# Reshaping a nanobody against a ubiquitin-like domain-containing protein

The target, a metazoan ubiquitin-like domain-containing protein: MPKVKLHYTLEGDTSVIATLSANISKMEFIFRGLPGAPENYKPTKLETADGSPITDYSLPPPDTVYVVGIKV

The starting nanobody binder: QVQLVESGGGSVQAGGSLRLSCVASGDTFRIQAMGWFRQAPGKEREGVAALLVRSGNTYYADSVKGRFTVSLDNAKNTVYLQMNSLKPEDTALYYCAALANVPYGGGIYVWETYWGQGTQVTVSA

Predicted complex (target, then binder):
């Protein structure tokens, strides 16, 4: 089960508002079961560390994932 | 919005079979993946099986490969988990999950994961 560093950000904001490293199974990754998400937060997209979009969630997650989202 | 209702749980002896069903209702057109997770007392929730709606691709936890089959009836918006050769370690609360990409407003789409309330599976030695 791969260990992934997750950085949580908000749309339109470069600041990282939460960071967590966790072991994430393929099925948790497919269903966006991403631990450490801020309260009242919904993801809009996932990106690699270099800003490339992650669109094929059936592949193993990269070592670092930026979760971009909104506060609801 | 998506609602998920599981059924088919119960008690069975080791070696037996059960079939779980999960009916999705609401904005089911937006669902991109469906699947099953389980959680036993004192253990972390784990993914059991997943199906990607567009491709039909399926994925399984190693512990269930060859014994469990996930399938989808699109006409009924129902995902199934056929569980064969059941073992006591399969005892858990089984949850249906659906992943959807839903509009939030202002041209923004969010990823939403919907969960059923769970159905208990108990496998006796």

The target site includes helical residues K26, M27, I30 and F31, strand residues K42, P43, T44 and I70, and loop residues R32, Y57, S58 and V72. The binder's framework and CDR2 meet the helical part, while CDR3 stretches from target F31 across the strands. Numbering is sequential along each chain, without an antibody scheme.

All structures and binding outcomes here are predictions, untested by experiment. Each candidate is built from the running best and compared with it.

## 1. Y109R

Swapping binder Y109 for arginine is expected to enhance affinity. Both side chains only graze target T44, so the contacts do not explain the gain. This candidate becomes the running best.

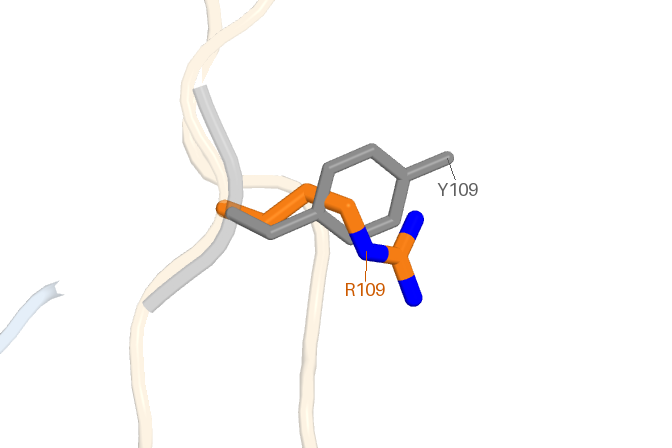
Y109R, with the old side chain gray and the new one orange; target residues, blue in these close-ups, are too distant to appear here. The close-ups each come from a single predicted structure, whose polar contacts are dashed; the text follows the consensus of the predictions, so the two can differ.

## 2. T28I, N57Y and N101E

With these three swaps, the modelled interface improves. Binder positions 28 and 101 make no lasting target contact before or after, but at 57 an unengaged asparagine becomes a tyrosine resting against target K26 and S58.

Elsewhere, binder A50 and L52 reach target I30 and binder Q32 hydrogen-bonds to target R32, while the salt bridge from binder R45 to target E28 disappears. The new ring is a plausible contributor, though no swap is isolated. All three carry forward.

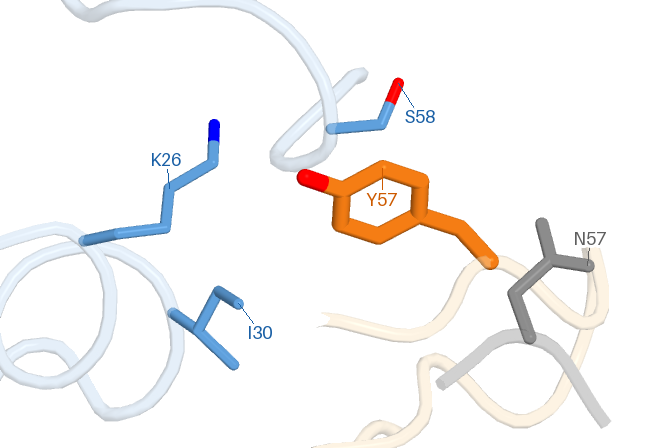
N57Y beside target K26, I30 and S58.

## 3. A50F

Predicted affinity falls sharply with A50F. The binder's alanine sits against target M27 and I30, and phenylalanine adds K26 and F31, but binder L52 loses target I30. A ring suits this hydrophobic surface chemically, yet it probably needs more room than the position offers.

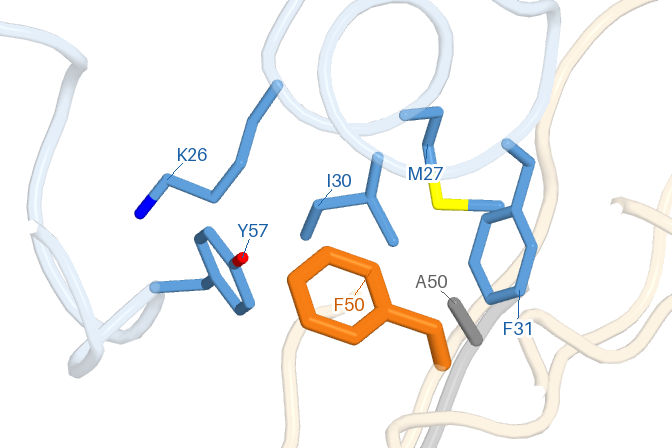
A50F with target K26, M27, I30, F31 and Y57.

## 4. A33S

A33S leaves computed binding about level. The binder's alanine only brushes target I30 and F31, whereas serine lies against F31 and hydrogen-bonds to R32 and the I30 backbone. Binder Q32 loses its own bond to target R32, so the gains may simply be offset. The running best keeps alanine.

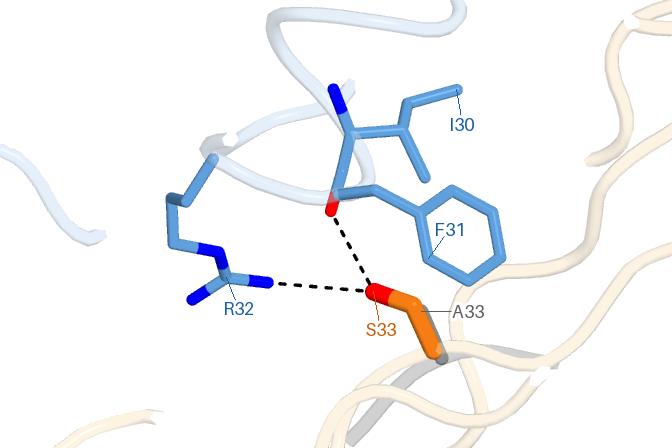
A33S near target I30, F31 and R32.

## 5. A98P

The A98P candidate comes out far behind in the prediction. Binder A98 has only marginal contact with target F31, and the proline variant yields no reliable bound arrangement. Proline restricts the backbone and removes its amide hydrogen, which may disturb the base of CDR3.

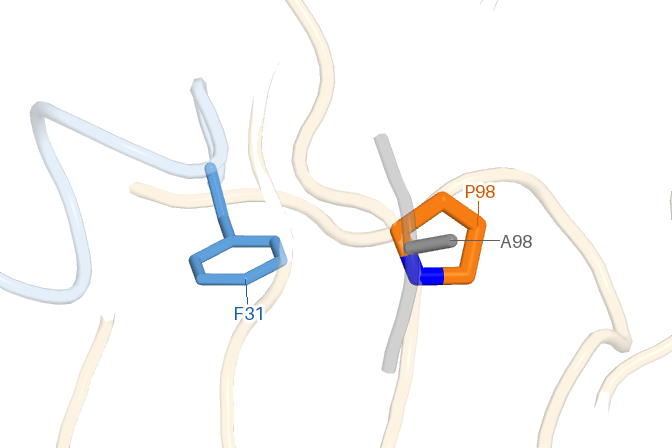
A98P near target F31, with the variant overlaid on the earlier design's pose.

## 6. Y57K, L99K and W111F

Together, these swaps make the modelled interface deteriorate badly. Binder K57 keeps target S58 but loses K26. Binder K99 keeps target F31, gives up R32 and hydrogen-bonds to the I30 backbone. At binder 111, phenylalanine preserves the backbone bond to target P43 but covers only R32 and T44, where tryptophan spans R32 and P43 through L46.

Thinner coverage could be responsible, as could adding lysines near the target's positive K26 and R32.

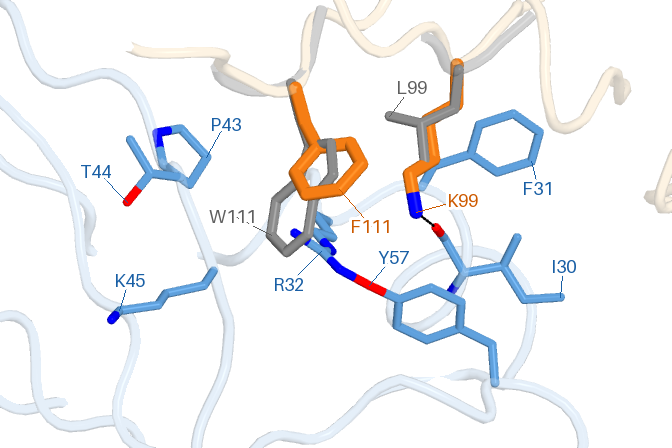
W111F and L99K with target I30, F31, R32, P43, T44, K45 and Y57.

## 7. Y57D, Y104L and V110D

Computed binding goes down steeply with this trio. Binder D57 hardly reaches target S58, and binder L104 loses the tyrosine's contacts with target K42, I70 and V72. Binder V110, which nestles against target K42 and I70, becomes an aspartate near the like-charged target E11. Lost hydrophobic contact and charge repulsion are both plausible costs.

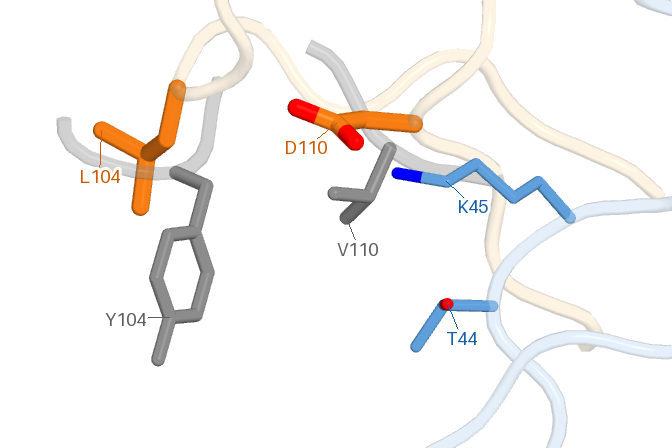
V110D and Y104L near target T44 and K45, with the old binder overlaid on the new pose.

## 8. L52I, V110I and W111G

This combination is expected to reduce affinity greatly. The isoleucines keep their predecessors' partners: target I30, Y57 and S58 for binder 52, and target K42 and I70 for binder 110. Glycine at binder 111 retains only the backbone bond to target P43. The missing indole ring is the most visible loss, though the other swaps may contribute.

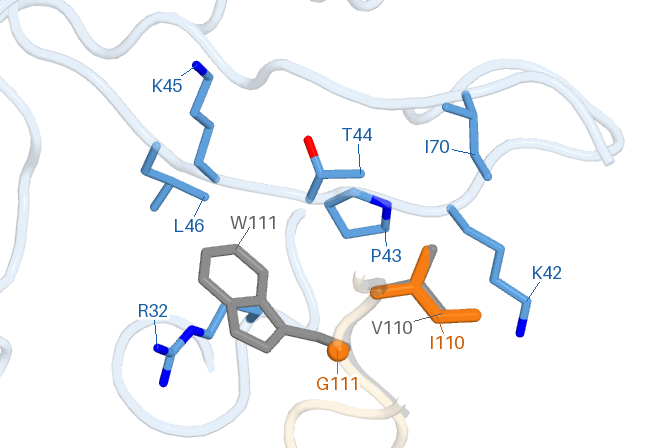
W111G and V110I with target R32, K42, P43, T44, K45, L46 and I70.

## 9. I108W, V110D and W111Y

Predicted affinity falls a long way with these CDR3 swaps. Binder 108 leaves target I70 and merely skims E11 and K45. Binder D110 also leaves target I70, touching T44 and again approaching the negative E11. Binder Y111 loses the tryptophan's broad contacts, and its backbone bonds to target T44 instead of P43. The loop seems to slip along the strands, though no single swap can be blamed.

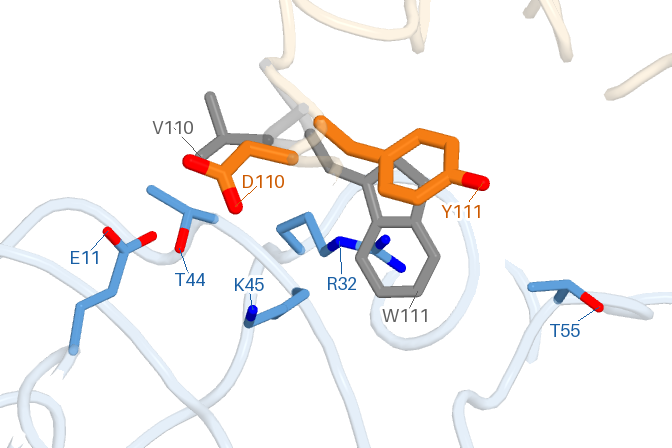
W111Y and V110D with target E11, R32, T44, K45 and T55, with the old binder overlaid on the new pose.

## 10. L52I, L99N and W111P

This candidate comes out well behind in the prediction. Binder I52 keeps the leucine's contacts, while binder N99 gives up target F31 and hydrogen-bonds to R32. Binder P111 touches only target T44 and, lacking an amide hydrogen, loses the P43 backbone bond. Binder I108 and V110 both release target I70, suggesting that the disruption spreads along CDR3.

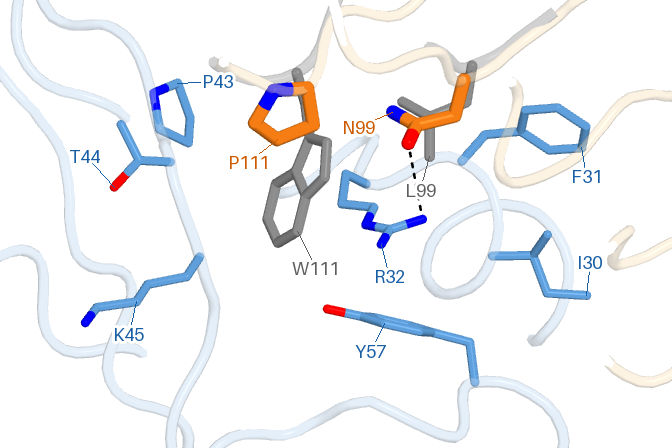
W111P and L99N with target I30, F31, R32, P43, T44, K45 and Y57.

## 11. W111G

With W111G alone, computed binding goes down. The backbone bond to target P43 survives, but the side-chain contacts from target R32 to L46 vanish, so the large ring itself appears valuable. The drop is smaller than in candidate 8, implying that L52I, V110I or both add a cost there despite keeping their contacts.

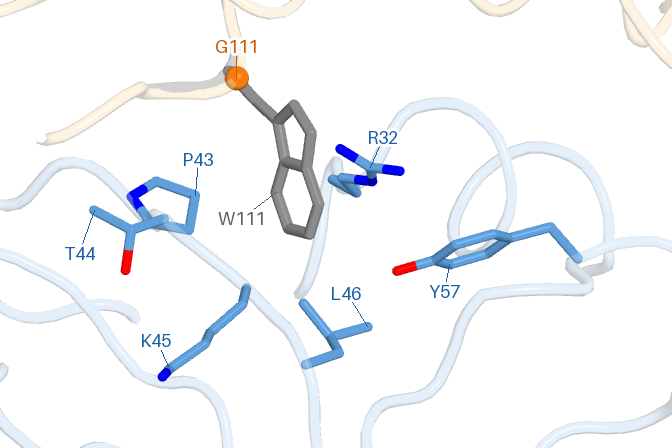
W111G with target R32, P43, T44, K45, L46 and Y57.

## 12. E112Y

The modelled interface deteriorates severely with E112Y. The binder's glutamate forms a salt bridge with target K42, which a neutral tyrosine cannot replace. The variant has no dependable pose to inspect, but the charge pair may help position CDR3.

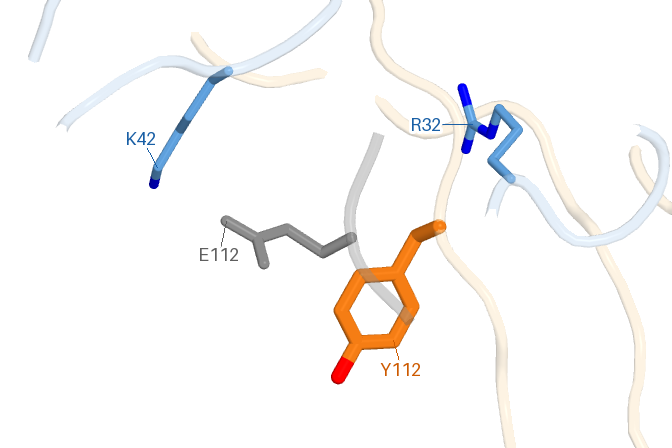
E112Y beside target R32 and K42.

## 13. Y57R, I108V and T113Y

These swaps are expected to reduce affinity substantially. Binder R57 holds neither of the tyrosine's partners, target K26 and S58. Binder V108 keeps target I70 and adds T44. Binder 113 goes from grazing target F31 to lying against R32 and bonding to its backbone. The new contacts may not make up for the loss at 57, or may bring strain of their own.

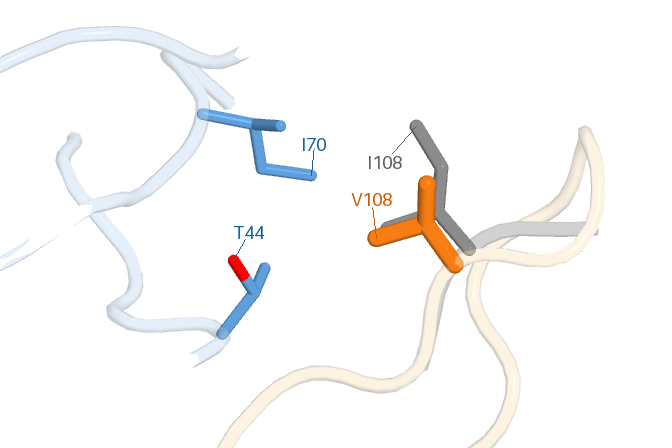
I108V with target T44 and I70.

## 14. Y57W, V110I and T113S

Predicted affinity falls markedly with these conservative swaps. Binder W57 still meets target K26 and S58, binder I110 still meets target K42 and I70, and binder S113 gains a hydrogen bond to the target F31 backbone. Binder Q32 and Y104 lose target R32 and K42, respectively, but that also happens in the neutral candidate 4. The contacts leave this result unexplained.

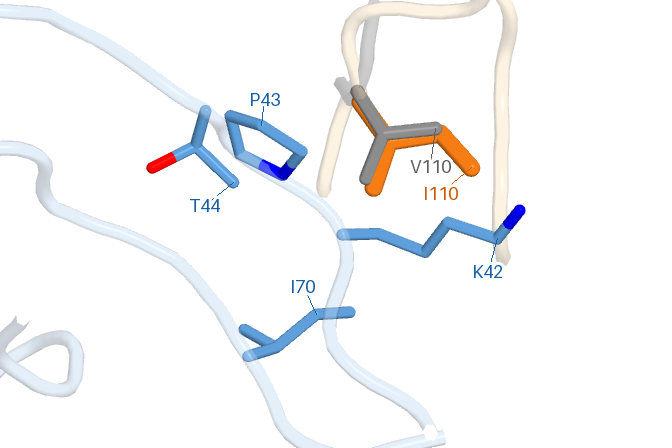
V110I with target K42, P43, T44 and I70.

## 15. L52N

L52N comes out behind in the prediction. The binder's leucine fits against target I30, Y57 and S58, while asparagine holds none of them consistently. A polar amide is probably a poor match for the nonpolar faces of the target's isoleucine and tyrosine.

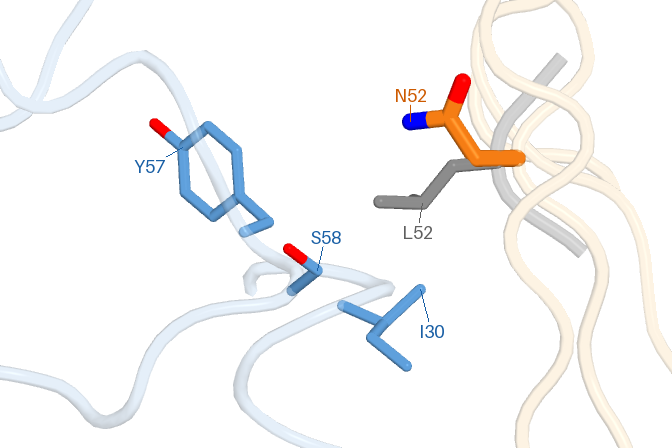
L52N near target I30, Y57 and S58.

## 16. Y57T

Computed binding goes down sharply with Y57T. Threonine loses target K26 and S58, and neighboring binder L52 lets go of target Y57 and S58. This single swap shows that the binder's tyrosine matters to the prediction, perhaps because its ring both reaches the target and supports L52. Size alone may not suffice, since tryptophan here is part of the losing candidate 14.

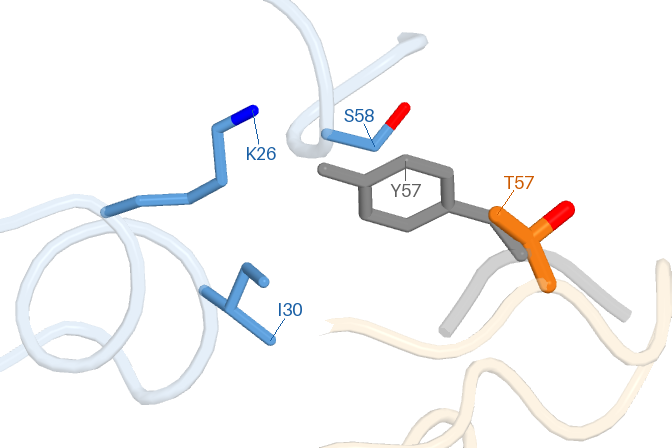
Y57T near target K26, I30 and S58.

## 17. A50W

With A50W, the modelled interface deteriorates heavily. Tryptophan adds target F31 to the alanine's M27 and I30, but binder L52 loses target I30 and S58. As with phenylalanine, bulk at this position seems to push a useful neighbor off the target.

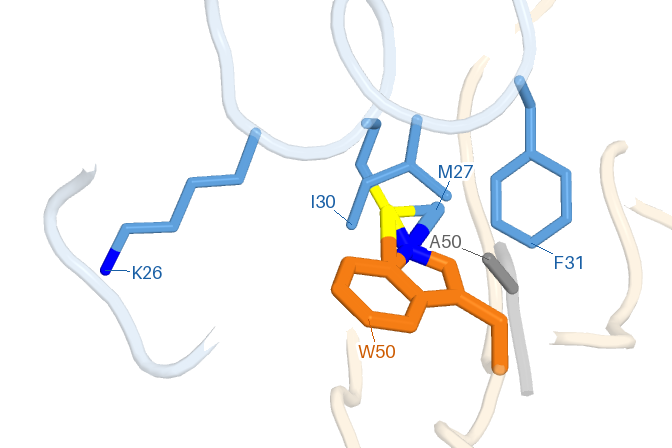
A50W with target K26, M27, I30 and F31.

## 18. M34W

Predicted affinity is essentially unchanged by M34W. Either side chain has only glancing contact with target F31, consistent with a position that usually faces the nanobody's core. Binder T113 settles against target F31, while binder W111 loses its backbone bond to target P43. The running best keeps methionine.

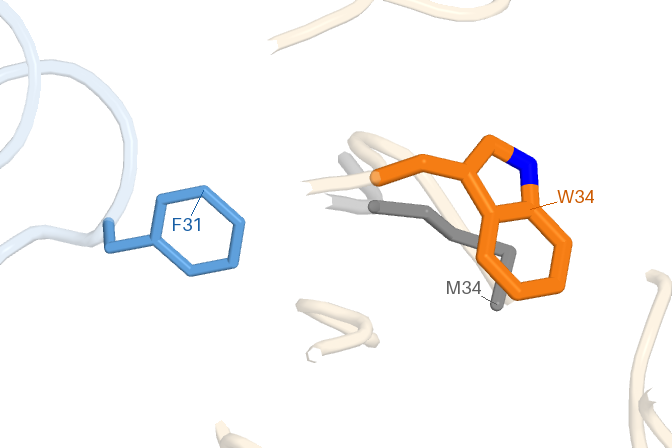
M34W near target F31.

## 19. L99G

Predicted affinity rises with L99G. The binder's leucine lies against target F31 and R32, whereas glycine scarcely reaches F31. However, binder W111 now contacts target F31 and hydrogen-bonds to its backbone, and binder A33 also meets F31.

Removing the side chain may make room for the tryptophan, which the lysine and asparagine tried here could not show because both came with W111 replacements. This candidate becomes the running best.

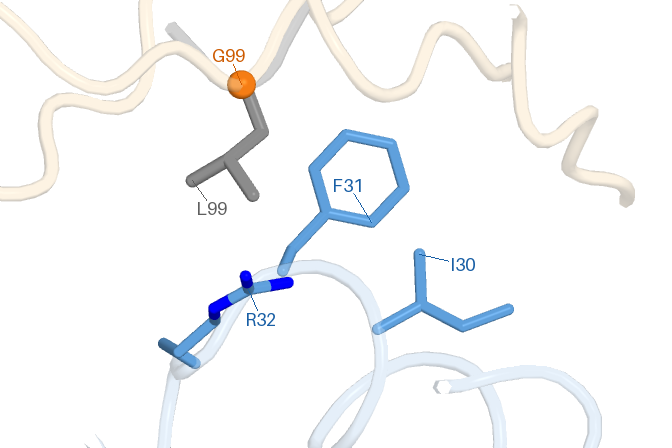
L99G with target I30, F31 and R32.

## The resulting design

The overall best carries T28I, N57Y, L99G, N101E and Y109R. It comes out far ahead of the start in the prediction, with a confidently modelled interface.

Its sequence: QVQLVESGGGSVQAGGSLRLSCVASGDIFRIQAMGWFRQAPGKEREGVAALLVRSGYTYYADSVKGRFTVSLDNAKNTVYLQMNSLKPEDTALYYCAAGAEVPYGGGIRVWETYWGQGTQVTVSA

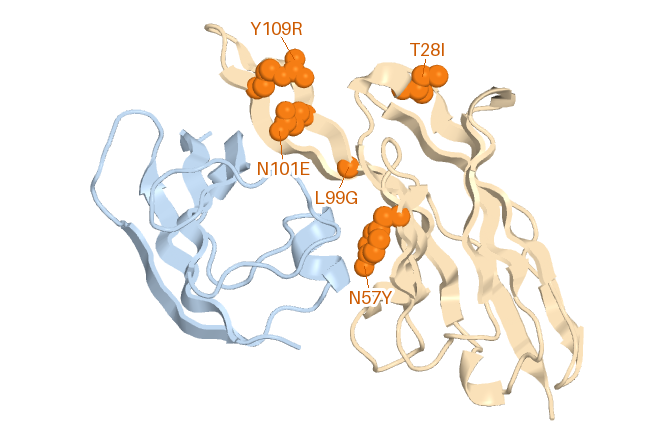
The whole final complex, with the target pale blue, the binder pale orange and the side chains that differ from the start as orange spheres.

## What this target wants from a binder

Around the helix, the predictions favor a close, mostly hydrophobic fit. Target F31 is surrounded by binder A33, F37, A97 and W111, with binder W111 and T113 hydrogen-bonding to its backbone. Binder 50 is best left small against target M27, and glycine is preferred to leucine at binder 99.

In CDR2, they favor leucine at 52 against target I30, Y57 and S58, and tyrosine at 57 against target S58. Binder Y59 covers target K26 and M27.

Along the strands, they favor tryptophan at binder 111, linking target F31, R32 and P43, and glutamate at binder 112, paired with target K42. Binder Y104, I108 and V110 form a hydrophobic cover over target I70, although swaps there are tested only in combinations.

The predictions argue against aromatic bulk at binder 50, proline at 98, a polar residue at 52, shrinking 57 or 111, and removing the charge at 112. With less certainty, they also disfavor an acid at binder 110, near target E11. Extra contacts at a swapped residue appear useful only if its neighbors keep their fit.